Biochemist: Which surface does this nanobody cover on its target, an immunity protein from Gammaproteobacteria?

The target sequence is: MANMKEVIQNETLEDVLTVFALTSDYKQLDRLYTYSNFDVISSGELFAKYNELFHKGILEDKNGTVVKGTNWVAPKFVTDKKYGF

The starting nanobody is: QVQLVESGGALVQPGGSLRLSCAASGFTFSNYVSRWYRQAPGKEREWVAYIYSDDGEASYEDSVKGRFTISRDDARNTVYLQMNSLKPEDTAVYYCAKDELEGGRPVVLSWGQGTQVTVSS

Structural biologist: It covers a mostly helical face that mixes aromatic and charged side chains. The structures and the changes in binding are all computed, with no measurement behind them. Numbering runs sequentially along each chain, without an antibody scheme.

Biochemist: What happens on changing Pro106 to Leu in the binder's CDR3?

Structural biologist: The variant is predicted to bind far more weakly. Proline nestles against target Tyr26, Phe47 and Tyr50, and its backbone hydrogen-bonds to Asn51. With leucine no reliable complex emerges, so the start remains the working design.

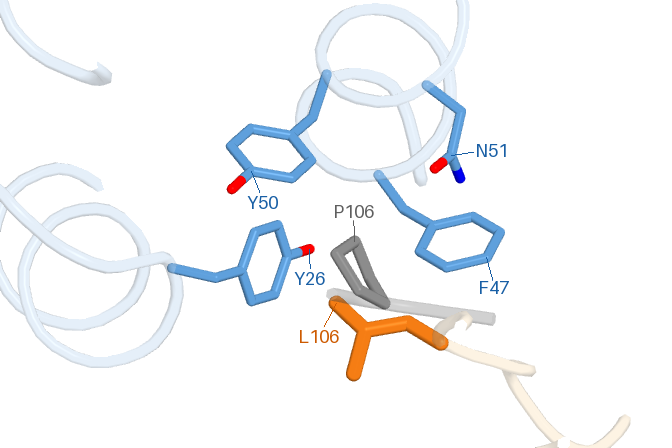
Pro106 to Leu, with the old side chain gray, the new one orange, and target Tyr26, Phe47, Tyr50 and Asn51 blue. Throughout, dashed lines are the polar contacts of just the one model drawn; the text follows the consensus of the predictions, so the two can differ.

Biochemist: What about Tyr32 to Arg in CDR1 with Asp54 to Glu in CDR2?

Structural biologist: Predicted affinity increases, and this becomes the working design. Tyr32 lies against target Lys27 and Asp30, and Asp54 forms a salt bridge with target Arg31, yet neither replacement holds a lasting contact. In the framework, Arg45 gains target Ser42, and Trp47 gains Thr34 and Tyr35, while CDR2 loses contacts. The binder may be settling differently, but this variant cannot apportion credit.

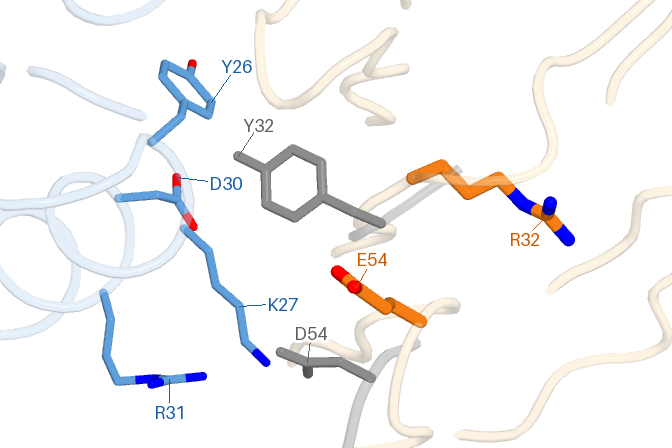
Tyr32 to Arg and Asp54 to Glu, with target Tyr26, Lys27, Asp30 and Arg31.

Biochemist: And returning Arg32 to Tyr?

Structural biologist: That is expected to help, and it is kept. Neither residue engages the target steadily here, and binder Glu57 loses a salt bridge to target Lys27, so the contacts don't explain the gain. The working design now differs from the start only by Glu54.

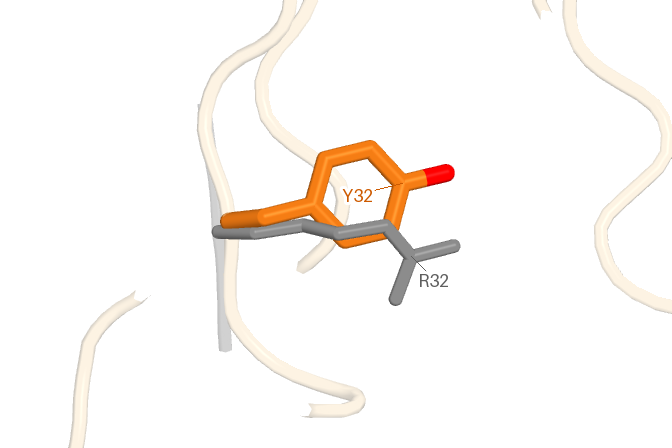
Arg32 to Tyr, with no target residue near enough to draw.

Biochemist: How does Asp99 to Pro fare alongside Val108 to Phe, both in CDR3?

Structural biologist: The pair is predicted to weaken binding greatly and is dropped. Proline removes a negative charge near target Asp30, and either residue at 108 only grazes target Phe47. Despite some gains elsewhere, binder Tyr37 loses target Phe38, and binder Arg45 loses its bonds to Asp39 and Ser42. Proline may distort the base of the loop.

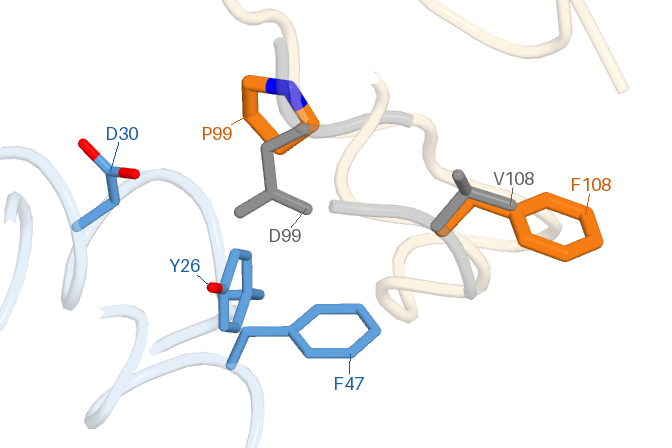
Asp99 to Pro and Val108 to Phe, with target Tyr26, Asp30 and Phe47.

Biochemist: What does Tyr52 to Met do in CDR2?

Structural biologist: Predicted affinity decreases sharply, so tyrosine stays. Its ring rests against target Lys27, whereas the methionine variant cannot be placed with confidence. A flat ring may support the lysine's long hydrocarbon stem better than a flexible chain does.

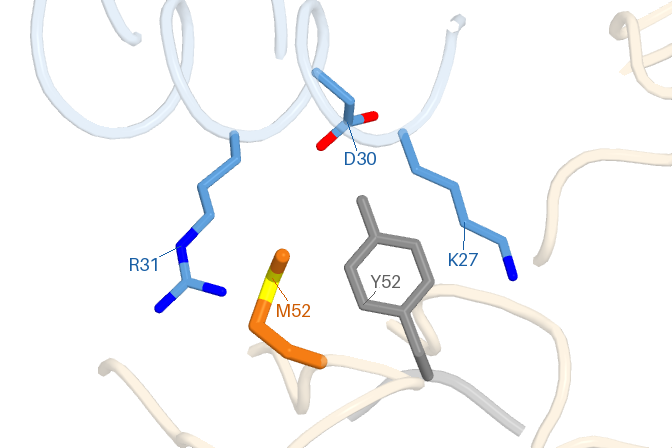
Tyr52 to Met, with target Lys27, Asp30 and Arg31.

Biochemist: And Val33 to Ile in CDR1?

Structural biologist: This variant is predicted to bind more tightly and becomes the working design. Valine makes no persistent contact, but isoleucine reaches target Tyr26, Lys27 and Asp30. Its extra carbon probably fills a gap against that helix while preserving valine's branched shape.

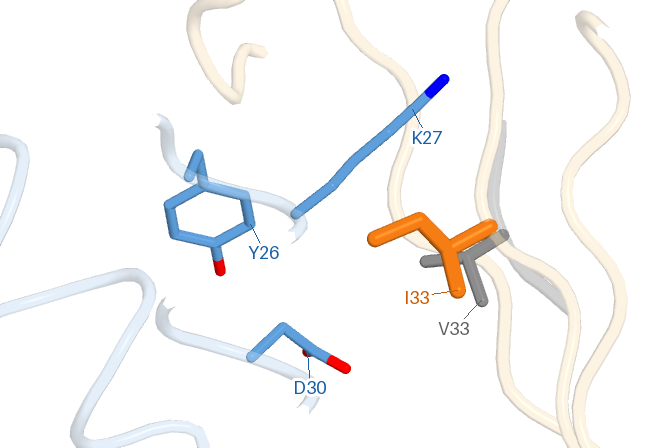
Val33 to Ile, with target Tyr26, Lys27 and Asp30.

Biochemist: What follows from Arg105 to Gly in CDR3?

Structural biologist: It is expected to hurt badly and is not kept. Arginine leans on target Phe54, while glycine merely brushes Phe47. Binder Arg45 also loses target Phe38, and binder Asp99 loses a hydrogen bond to Tyr26. Lost packing and a floppier loop could both contribute.

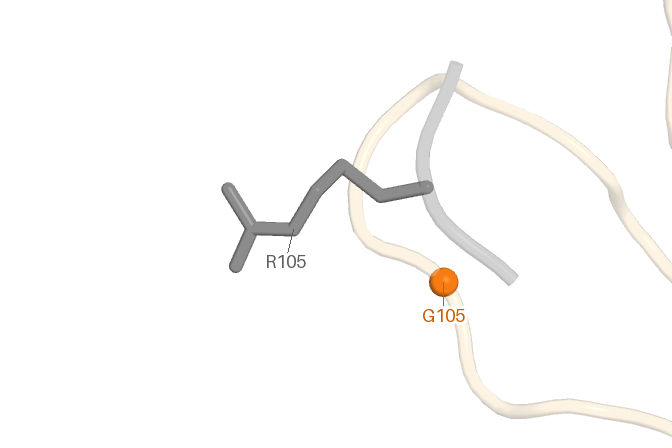
Arg105 to Gly, with the old binder laid onto the new pose and no target residue close enough to draw.

Biochemist: Suppose Asp99 to Leu accompanies Val108 to Phe?

Structural biologist: Predicted binding is about the same, so the working design stands. Aspartate hydrogen-bonds to target Tyr26 but sits near the like-charged Asp30. Leucine trades that arrangement for nonpolar contact with Tyr26 and Phe47, and Phe108 still hardly meets the target. Since both paired variants carry Phe108, proline looks responsible for the earlier loss, although position 33 also differs.

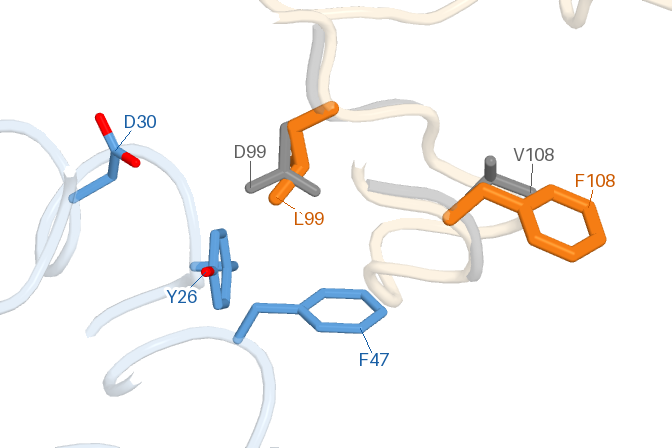
Asp99 to Leu and Val108 to Phe, with target Tyr26, Asp30 and Phe47.

Biochemist: What about Tyr52 to Phe together with Pro106 to Leu?

Structural biologist: That variant is predicted to bind much worse and is set aside. Phe52 still touches target Lys27 but lacks the hydroxyl that bonds to its backbone. Leu106 retains target Tyr26 and Phe47 but loses Tyr50 and Asn51. Leucine alone is already damaging in the starting design, so the cost of Phe52 is unclear.

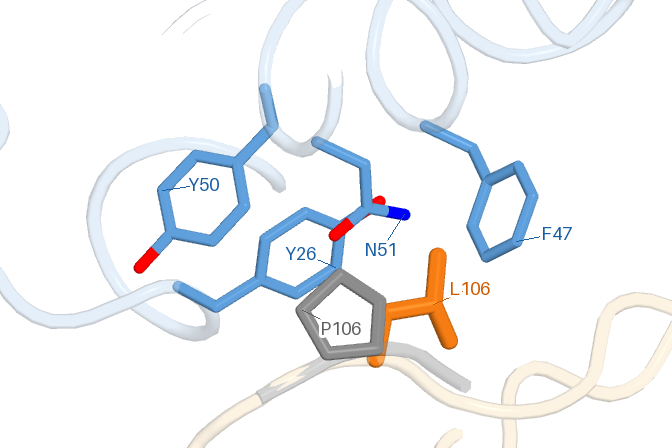
Pro106 to Leu, with target Tyr26, Phe47, Tyr50 and Asn51.

Biochemist: And Leu109 to Glu in CDR3?

Structural biologist: Predicted affinity barely moves, and leucine is retained. Both side chains lie against target Phe47. Glutamate's methylene groups may supply that contact while its charge stays in water.

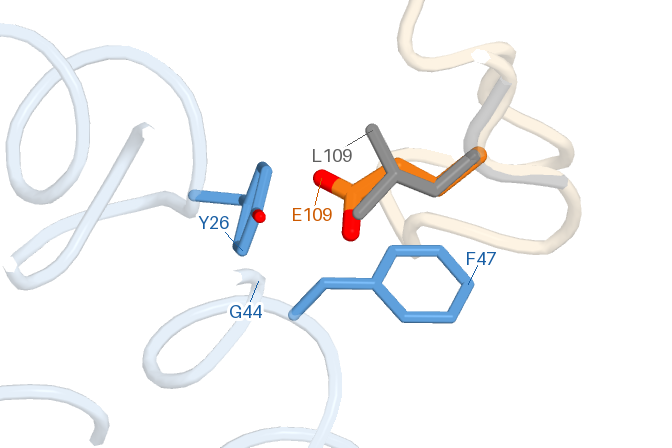
Leu109 to Glu, with target Tyr26, Gly44 and Phe47.

Biochemist: How does Ala58 to Thr in CDR2 compare?

Structural biologist: It is expected to make little difference and is not adopted. Neither residue has a steady partner on the target. Its neighbours Glu57 and Ser59 gain polar contacts with target Arg31 and Tyr35, perhaps offset by binder Arg45 losing Phe38.

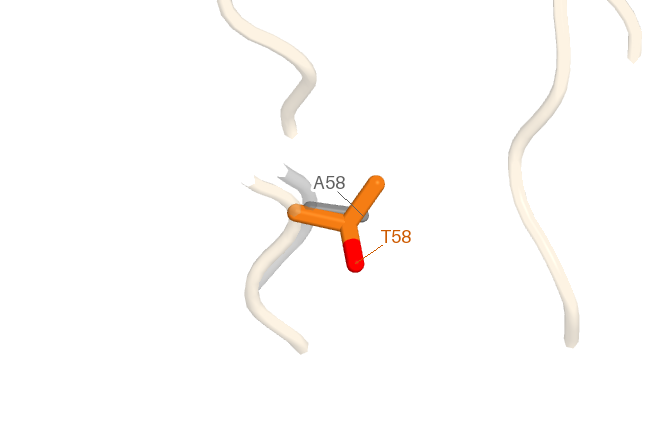
Ala58 to Thr, with no target residue within drawing range.

Biochemist: What of Pro106 to Asn with Val107 to Leu?

Structural biologist: Together they are predicted to weaken binding severely, and neither is kept. Proline occupies the target's aromatic patch, while Val107 only skims Phe47, and the variant has no dependable bound arrangement. Losing proline is the likelier cause, though the pair doesn't isolate it.

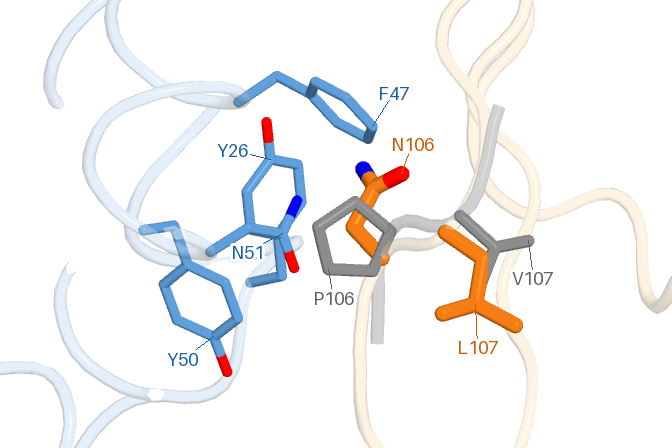
Pro106 to Asn and Val107 to Leu, with target Tyr26, Phe47, Tyr50 and Asn51.

Biochemist: What happens with Arg35 to Gln in CDR1?

Structural biologist: Predicted affinity decreases steeply, so arginine stays. It forms a salt bridge with target Asp30 and lies against Phe38 and Ile41. Glutamine is shorter and neutral, which may explain why no convincing complex forms in the model.

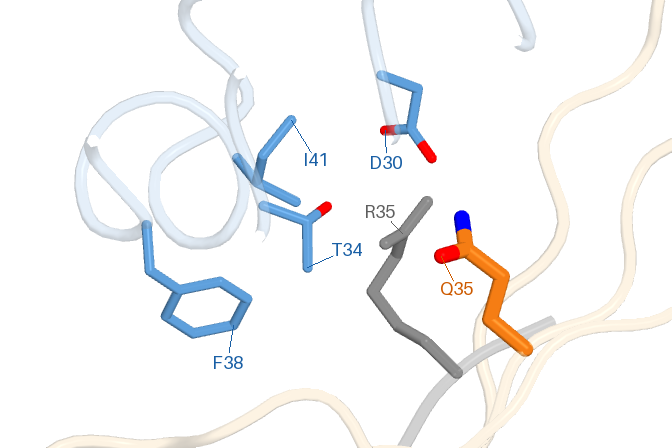
Arg35 to Gln, with target Asp30, Thr34, Phe38 and Ile41.

Biochemist: And Pro106 to Tyr?

Structural biologist: It is predicted to bind far worse and is discarded. Proline's fit among target Tyr26, Phe47 and Tyr50 gives way to an uncertain placement of the binder. Taken with leucine and asparagine, this suggests that the site favors a compact ring that also holds the backbone toward target Asn51.

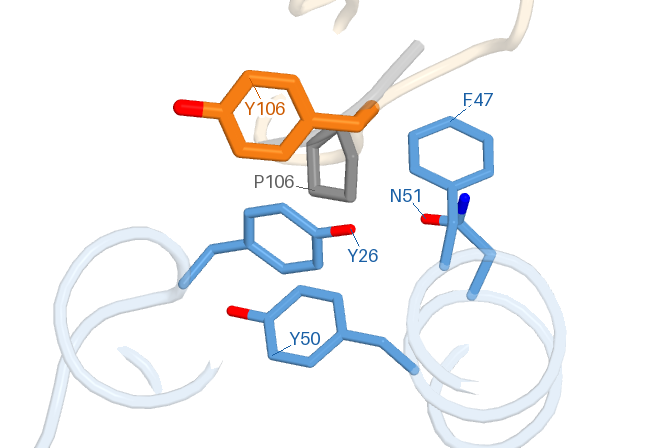
Pro106 to Tyr, with target Tyr26, Phe47, Tyr50 and Asn51.

Biochemist: What does Asp99 to Thr do?

Structural biologist: The substitution is expected to hurt greatly, so aspartate and its hydrogen bond to target Tyr26 remain. The variant yields no trustworthy pose. Leucine manages without that bond, so the trouble may be threonine's branching next to the backbone.

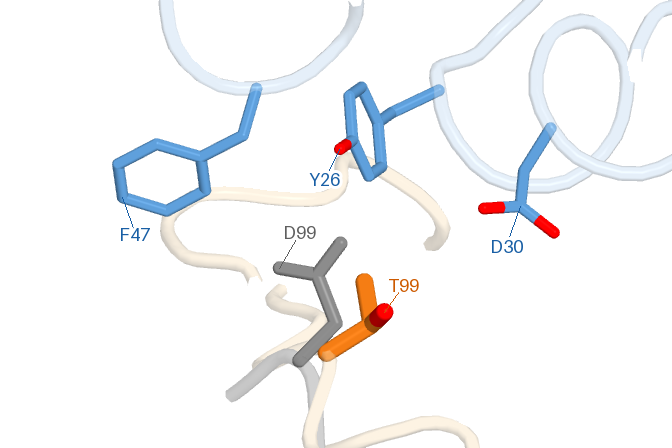
Asp99 to Thr, laid onto the earlier design's pose, with target Tyr26, Asp30 and Phe47.

Biochemist: And Asp99 to Glu?

Structural biologist: Predicted binding is essentially unchanged, and the working design keeps aspartate. Glutamate reproduces both the hydrogen bond and the packing with target Tyr26, along with the unfavorable closeness to Asp30.

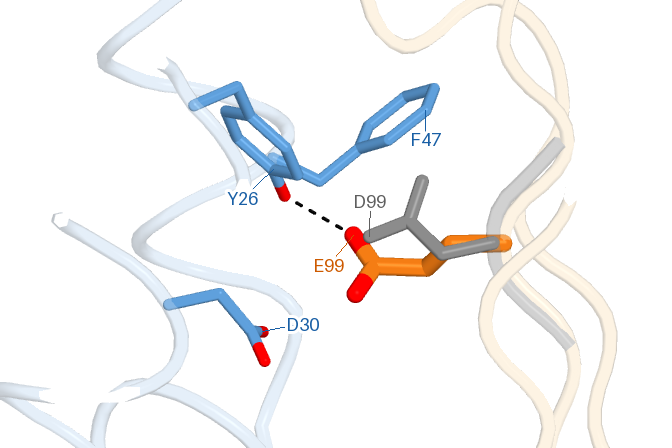
Asp99 to Glu, with target Tyr26, Asp30 and Phe47.

Biochemist: How about Arg35 to Pro?

Structural biologist: This variant is predicted to bind much more weakly and is dropped. Its position on the target is unresolved. Proline cannot replace arginine's salt bridge to target Asp30, and it may also disturb the binder's strand.

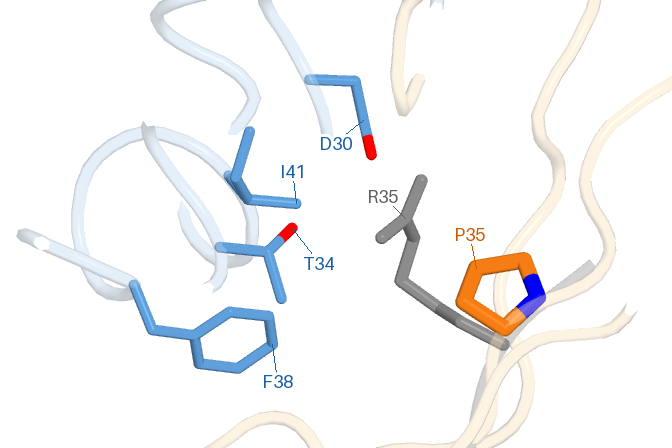
Arg35 to Pro, laid onto the earlier design's pose, with target Asp30, Thr34, Phe38 and Ile41.

Biochemist: What about Ile33 to Ala with Gly104 to Ala?

Structural biologist: Predicted affinity decreases greatly, and neither carries forward. Ile33 contacts target Tyr26, Lys27 and Asp30, while Gly104 in CDR3 scarcely reaches Tyr26. The variant finds no credible placement. Lost packing at 33 or lost backbone freedom at 104 could each be responsible.

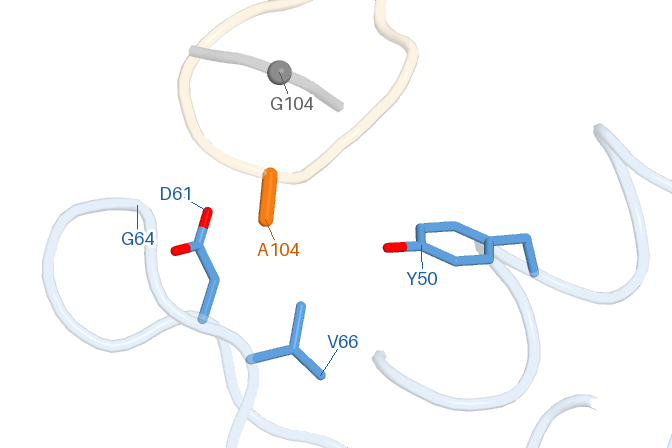
Gly104 to Ala, with target Tyr50, Asp61, Gly64 and Val66.

Biochemist: And returning Glu54 to Asp?

Structural biologist: No appreciable change in binding is predicted, so glutamate stays. Either acid forms a salt bridge with target Lys27. Glutamate's earlier advantage may therefore depend on its surroundings, which now include Ile33.

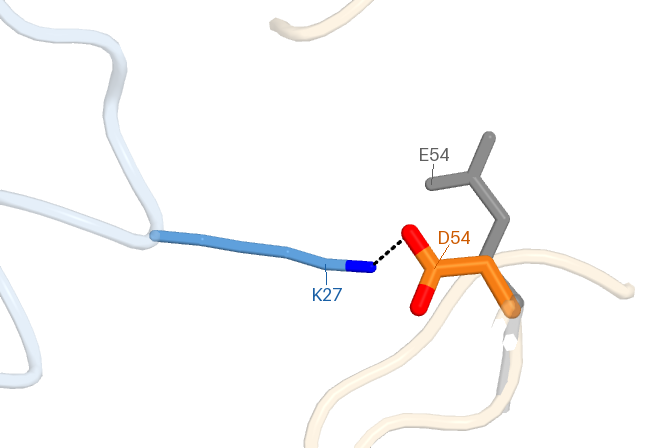
Glu54 to Asp, with target Lys27.

Biochemist: Which design comes out best overall?

Structural biologist: The one carrying Val33 to Ile and Asp54 to Glu. It is predicted to bind far better than the start, with moderate confidence in its modelled interface.

Its sequence is: QVQLVESGGALVQPGGSLRLSCAASGFTFSNYISRWYRQAPGKEREWVAYIYSEDGEASYEDSVKGRFTISRDDARNTVYLQMNSLKPEDTAVYYCAKDELEGGRPVVLSWGQGTQVTVSS

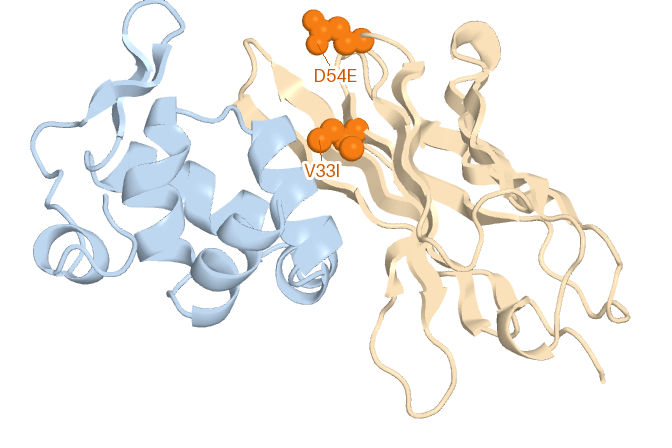
The whole final complex, with the target pale blue, the binder pale orange, and the substituted side chains Ile33 and Glu54 as orange spheres.

Biochemist: So what does this target want from a binder?

Structural biologist: The predictions favor proline at binder position 106 against target Tyr26, Phe47 and Tyr50, and arginine at 35 paired with target Asp30. Around target Lys27, they favor isoleucine's bulk at 33, tyrosine at 52 and either acid at 54. Binder Arg105 covers target Phe54, while framework Tyr37, Arg45 and Trp47 gather around target Phe38, though no variant tests those framework residues.

There is some latitude at binder position 109, which accepts glutamate, and at 99, which accepts glutamate or, alongside Phe108, leucine. The predictions argue against replacing Pro106 or Arg35, against methionine at 52 or glycine at 105, and against threonine, and probably proline, at 99.